Scientist: A histidine sits amid the helical face of our target, the hemerythrin-like domain-containing protein from Bradymonas sediminis.

The target is: MQLTLQHAKIDAHISVMREPLHCKSESLLNDAERLLELKNYSRRIGQMLDEYVHEQQCSLLLKATRILGDSLEEVCAIHEQNAKLIAQHRHFDALLNDANLTLDRQWLAEVRAQFDRLCACFERQSAAEREFYAQYSTIIFPAGAATD

The starting 72-residue minibinder is: MSEEEYIFEAFYFIAALKPATGGYDEEIKELERLLEEGNEEGFKKALKELLVNSDDDSKFQKLAKKFLELIS

Co-folded model of the target and the binder:
Amino acid sequence: MQLTLQHAKIDAHISVMREPLHCKSESLLNDAERLLELKNYSRRIGQMLDEYVHEQQCSLLLKATRILGDSLEEVCAIHEQNAKLIAQHRHFDALLNDANLTLDRQWLAEVRAQFDRLCACFERQSAAEREFYAQYSTIIFPAGAATD
Amino acid sequence: MSEEEYIFEAFYFIAALKPATGGYDEEIKELERLLEEGNEEGFKKALKELLVNSDDDSKFQKLAKKFLELIS
């Protein structure tokens, strides 16, 4: 699957979670089916993030390193944003799945805050990629083919 | 609508259909596969055929009609 499609798939899965987590009502605390759905979305996002970062490293970043050299700052920035994104998702997923926490108003507020941080991390990672493609895509893919 | 916007909306539609337990019907899996292959025409055709054969007032029919209106 193309990197662009994998990224859009992750974006869509994060976005589907936005409505139930931003609802003003505390009804989520009493909706076990909806909570299970959110846990499943989070686990799928984790798998998709791992696959995406792996494919990006193997296809884009390895090629960029071979052509442009080691330690290019823009490549390092992408690695840093990927690591931050994966770490933030792990924290969010752990919060959703921690059996030792009381599912109360405070927990819900923390879940919402961590979801907002996850969205912010995803936006920063996306921006780092867009900047990288804008600057280097014609050098890495000189045939003018759309980057994946 | 741009191709980027279309792809996002199509994945959003598929994600919204996934069941709570993490499994989904073979038809939804096929739609997702067509989208992942970049087969826009195949995706649209399969979606419209499935919609014609779907039950009235189903979650699928509701979301599919909304999505098709959005991309038309």
């Amino acid at each position: 699957m193309q990197l662009t499609l994998q990224h859009a798939k992750i974006d869509a899965h994060i976005s589907v979670m936005r409505e139930p987590l931003h609802c003003k009502s505390e009804s989520l605390l009493n909706d076990a089916e909806r909570l299970l759905e959110l846990k499943n979305y989070s686990r799928r996002i984790g798998q998709m993030l791992d696959e995406y970062v792996h494919e990006q490293q193997c296809s884009l970043l390895l090629k960029a390193t071979r052509i442009l050299g080691d330690s290019l700052e823009e490549v390092c920035a992408i690695h840093e944003q990927n690591a931050k994104l994966i770490a933030q998702h792990r924290h969010f997923d752990a919060l959703l799945n921690d059996a030792n926490l009381t599912l109360d108003r405070q927990w819900l507020a923390e879940v919402r805050a961590q979801f907002d941080r996850l969205c912010a991390c995803f936006e920063r990672q996306s921006a780092a990629e867009r900047e990288f493609y804008a600057q280097y895509s014609t050098i890495i893919f000189p045939a003018g083919a759309a980057t994946d | 609508m741009s191709e980027e916007e279309y792809i996002f909306e199509a994945f959003y539609f598929i994600a919204a259909l996934k069941p709570a337990t993490g499994g989904y019907d073979e038809e939804i899996k096929e739609l997702e596969r067509l989208l992942e292959e970049g087969n826009e025409e195949g995706f649209k055709k399969a979606l419209k055929e499935l919609l014609v054969n779907s039950d009235d007032d189903s979650k699928f029919q509701k979301l599919a009609k909304k999505f098709l209106e959005l991309i038309s």

Colleague: Bear in mind that all structures and binding outcomes here are computational estimates, with nothing measured.

Scientist: What does A16Y do? That alanine, in the binder's first helix, only grazes target V16 and Y41.

Colleague: It is expected to hurt. The tyrosine rests on V16, but binder K18 loses its hydrogen bond to target H13, which may outweigh the added packing.

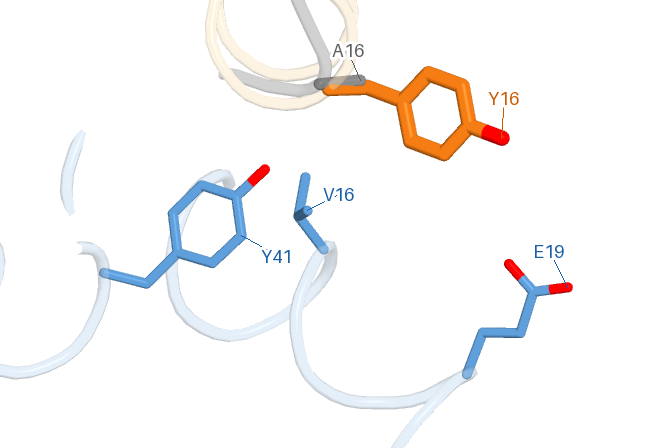
A16Y near target V16, E19 and Y41, with the old side chain gray, the new one orange and the target blue. Only one of the repeated predictions is pictured each time, with dashes for its possible hydrogen bonds; the text follows the consensus of the predictions, so the two can differ.

Scientist: And E32W? That second-helix glutamate forms a salt bridge with target K9.

Colleague: A large predicted loss, with no reliable binding pose. Tryptophan cannot replace the charge pairing, which probably matters.

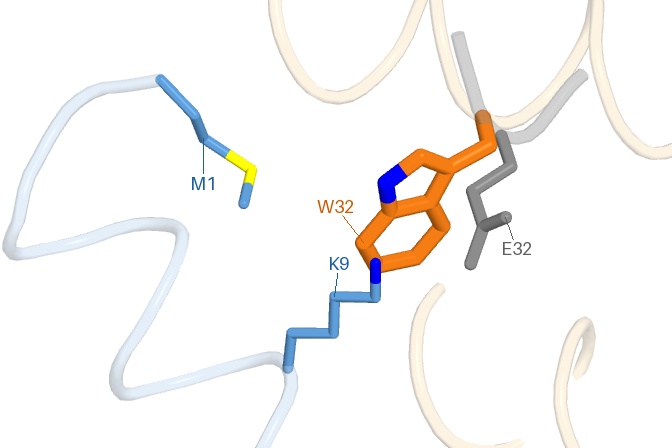
E32W overlaid on the earlier pose, with target M1 and K9.

Scientist: What about Y12M/K18Y/A20R, all in the first helix? Y12 lies against target S15 and V16, K18 bonds to H13 and touches R44, and A20 has no lasting contact.

Colleague: The predicted effect is strongly negative. Methionine adds contact with target A12 and arginine pairs with E37, but the arginine also nears positive R34, and Y18 lacks the H13 bond. No single substitution can be blamed.

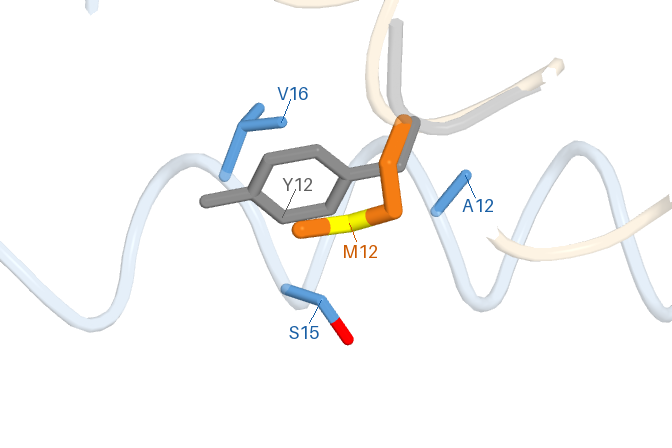
Y12M with target A12, S15 and V16.

Scientist: P19E? This first-helix proline makes no consistent target contact.

Colleague: It is predicted to be highly deleterious. The glutamate lies against target V16 and Y41, close to E37, whose negative charge may repel it. Binder F8 also leaves S15, and the backbone of binder A15 loses its hydrogen bond to Y41.

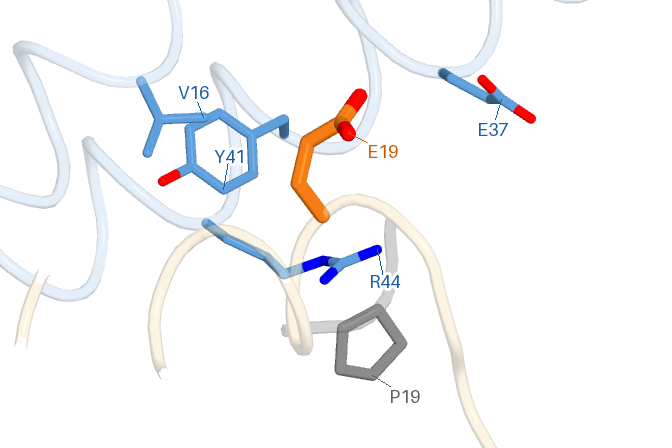
P19E with target V16, E37, Y41 and R44, the old binder overlaid on the new pose.

Scientist: And F11Y/Y12K/P19E? F11 covers target L5, A8 and K9, Y12 meets S15 and V16, and P19 has no stable partner.

Colleague: A predicted gain, so this mutant becomes the template. Y11 keeps A8 and K9, while K12 spans target A12, S15 and V16. Binder E19 now lies along E37, N40 and Y41, hydrogen-bonding to N40 and forming a salt bridge with R44. Binder E36 trades its K9 salt bridge for contact with L5, and the hydrogen bonds from A15 and K18 go. The companion substitutions may let the glutamate settle differently, though their roles cannot be separated.

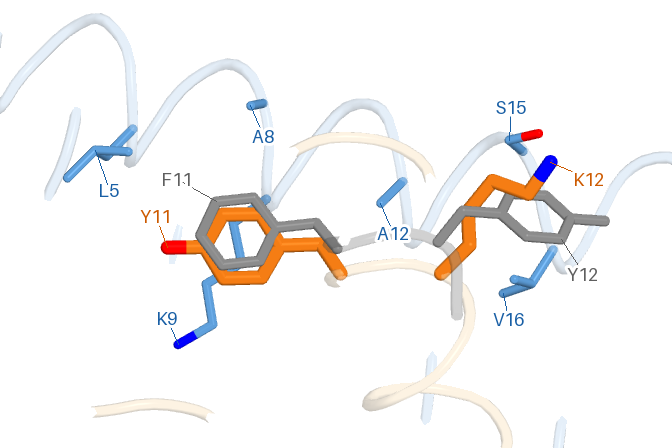
F11Y and Y12K with target L5, A8, K9, A12, S15 and V16.

Scientist: What of E36S, where the second helix leans on target L5?

Colleague: It is expected to hurt badly. Serine scarcely reaches L5, and binder E32 loses its salt bridge to K9. Removing both reach and negative charge may loosen this helix's hold.

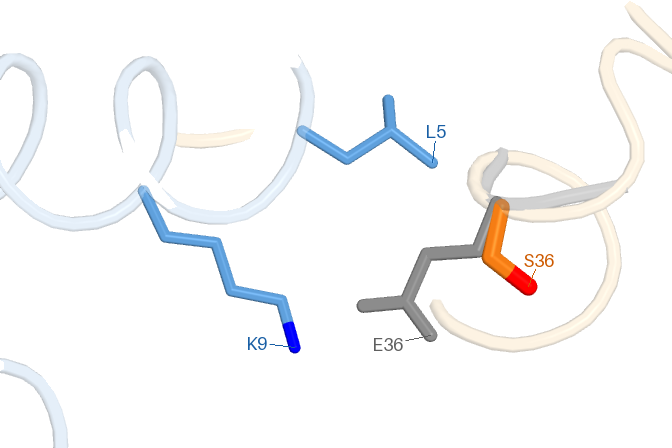
E36S with target L5 and K9.

Scientist: A15Y? The binder's alanine sits against target H13.

Colleague: The predicted loss is large, and no convincing pose emerges. There is probably too little room for a ring.

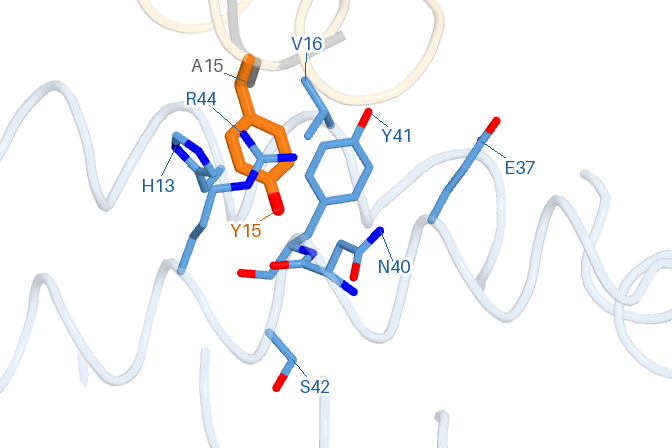
A15Y overlaid on the earlier pose, with target H13, V16, E37, N40, Y41, S42 and R44.

Scientist: Consider K12S/E19Q/E36G. K12 spans target A12, S15 and V16, E19 bonds to N40 and R44, and E36 touches L5.

Colleague: The predicted effect is very negative, leaving no dependable pose. Two side chains shrink and three charges vanish together, so the cause is unresolved.

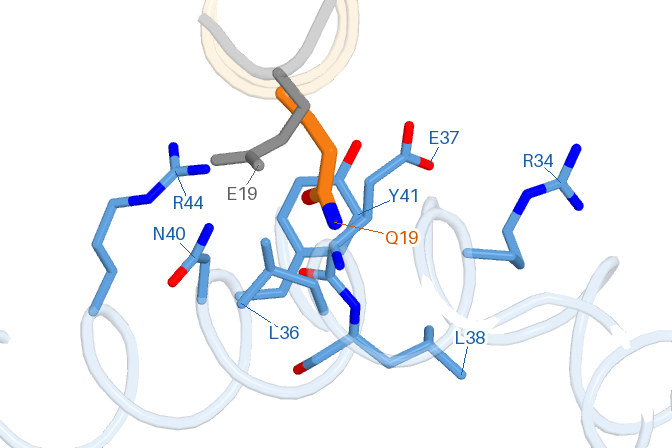
E19Q overlaid on the earlier pose, with target R34, L36, E37, L38, N40, Y41 and R44.

Scientist: And E19N alone, replacing the glutamate that bonds to target N40 and R44?

Colleague: It is predicted to be strongly deleterious. Asparagine hydrogen-bonds to Y41 and R44, and the backbone of binder A15 also bonds to R44. These apparently don't compensate for the missing salt bridge and N40 bond.

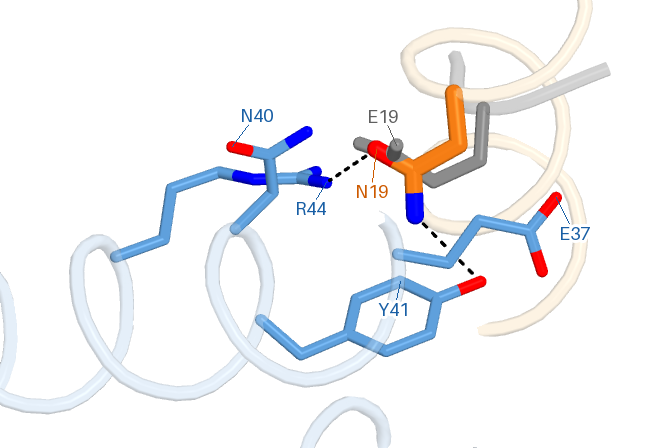
E19N with target E37, N40, Y41 and R44.

Scientist: F8E/E19A/E32R? First-helix F8 covers target D11, A12 and S15, while E19 pairs with R44 and E32 with K9.

Colleague: A heavy predicted loss, without a trustworthy pose. The mutant would put like charges beside D11 and K9 and remove the R44 pairing, any of which could contribute.

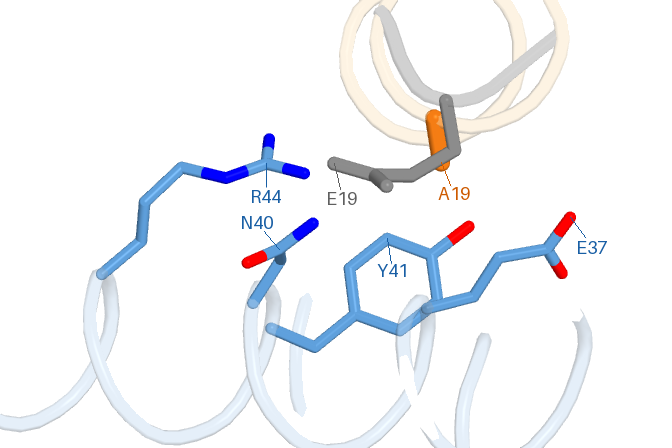
E19A overlaid on the earlier pose, with target E37, N40, Y41 and R44.

Scientist: How about I7M/K12M/E19Q? First-helix I7 touches target L5, K12 lies over A12, S15 and V16, and E19 engages N40 and R44.

Colleague: This is expected to hurt severely, and the pose is unresolved. Glutamine cannot form the salt bridge, but either methionine may matter too.

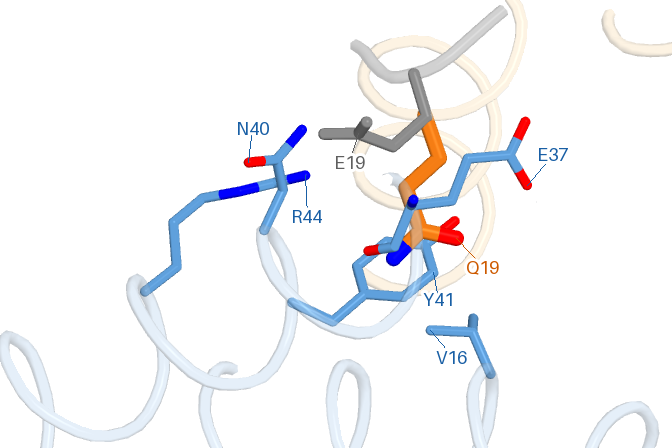
E19Q overlaid on the earlier pose, with target V16, E37, N40, Y41 and R44.

Scientist: What does A16Y do in this template, where the alanine just brushes target Y41?

Colleague: The predicted effect is positive, and the mutant becomes the template. Tyrosine again rests on target V16. This time binder K18 has no H13 bond to lose, so the packing may come at less cost.

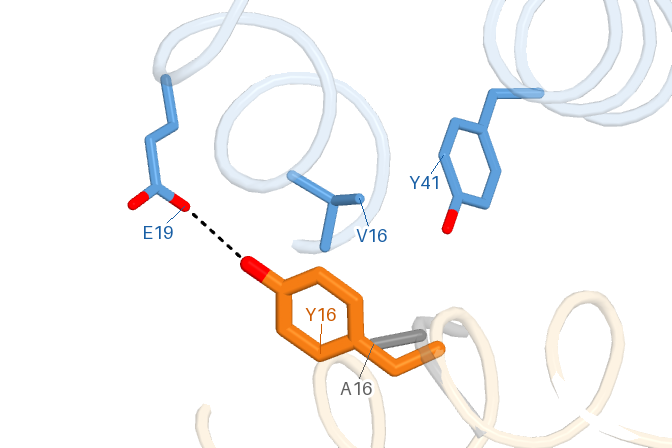
A16Y with target V16, E19 and Y41.

Scientist: And I7H/A15V/E32D? Those binder residues meet target L5, H13 and K9, respectively.

Colleague: A steep predicted loss, with no credible pose. Histidine is more polar, valine bulkier and aspartate shorter than what each replaces, but their effects are entangled.

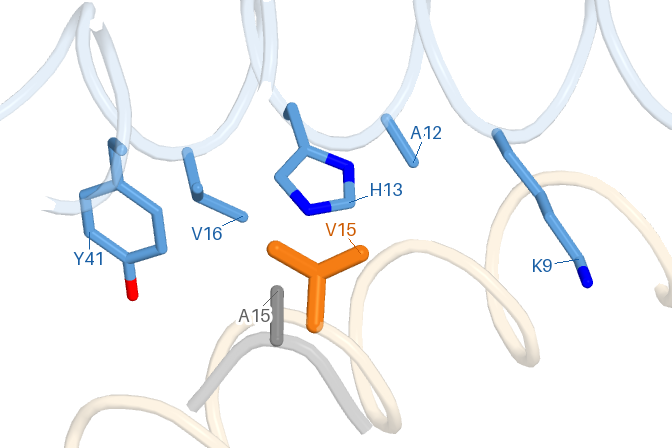
A15V with target K9, A12, H13, V16 and Y41.

Scientist: Y16N/E19L/E36D? Y16 rests on target V16, E19 bonds to N40 and R44, and E36, in this template, touches L5 and pairs with K9.

Colleague: It is predicted to be neutral, so the template stays. N16 still touches V16, D36 keeps the K9 salt bridge, and leucine nestles against E37, L38 and Y41. Binder K18 shifts from R44 to Y41 and H13, regaining its hydrogen bond, while F8 leaves S15. The new contacts may offset the lost ones.

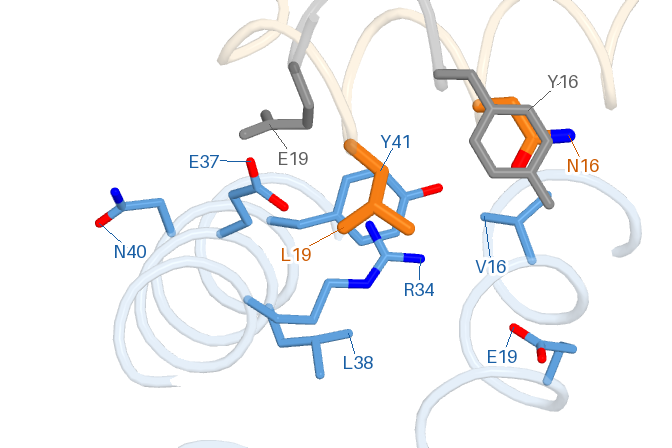
E19L and Y16N with target V16, E19, R34, E37, L38, N40 and Y41.

Scientist: K18Q? The lysine lies against target R44, positive beside positive.

Colleague: Essentially no change is predicted, and the template is kept. Glutamine hydrogen-bonds to R44, and the backbone of binder A15 bonds to Y41 again. The contacts don't explain why this brings no predicted gain.

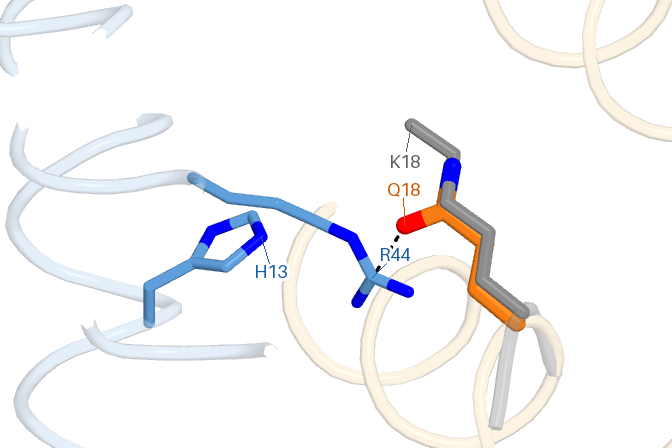
K18Q with target H13 and R44.

Scientist: And E19Q/V52A/S58P? E19 bonds to target N40 and R44, while V52 and S58, in the third and fourth helices, make no persistent contact.

Colleague: The predicted effect is negative. Glutamine keeps the N40 bond but loses R44, a plausible cause. A52 and P58 stay off the target, though proline could disturb its helix.

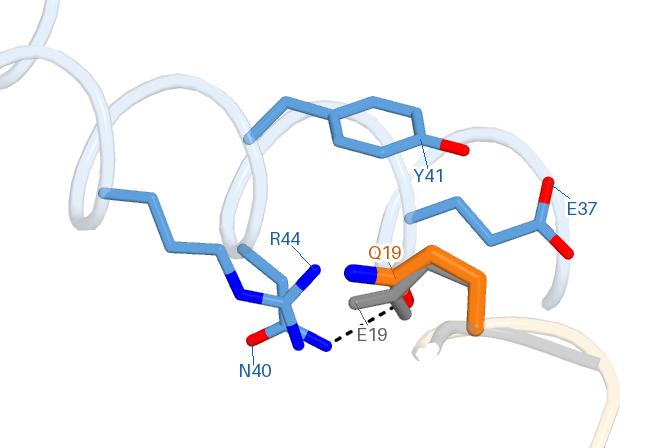
E19Q with target E37, N40, Y41 and R44.

Scientist: Which design comes out best?

Colleague: The one carrying F11Y/Y12K/A16Y/P19E, with a confidently modelled interface and a large predicted gain over the start.

Its sequence is: MSEEEYIFEAYKFIAYLKEATGGYDEEIKELERLLEEGNEEGFKKALKELLVNSDDDSKFQKLAKKFLELIS

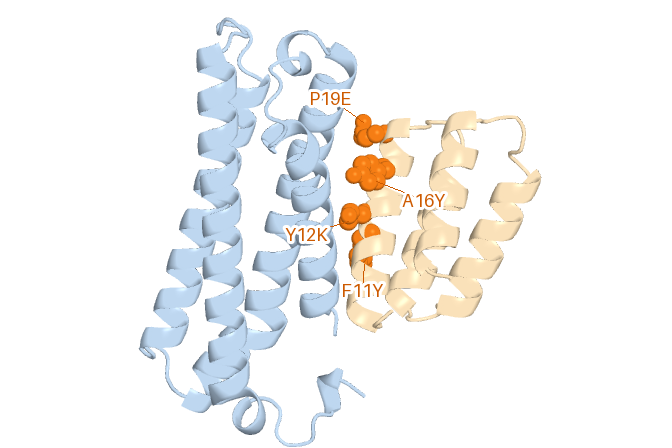
The final complex, target pale blue and binder pale orange, with side chains that differ from the start as orange spheres.

Scientist: So what does this target want from a binder?

Colleague: The predictions favor a first helix that packs along the target, with I7 on L5, F8 over D11, A12 and S15, Y11 on A8 and K9, and K12 and Y16 on V16. Binder position 15 appears to need a small side chain against H13, while 18 accepts lysine or glutamine. At binder position 19, glutamate reaching N40 and R44 is favored, though leucine is tolerated alongside other substitutions. Acidic residues at 32 and 36 suit target K9, and binder K59 pairs with target E33.

The predictions discourage bulk at 15, amides at 19 and removing either acid near K9. They also favor judging substitutions in context, since P19E and A16Y are each expected to hurt in the starting design, yet both belong to the best one.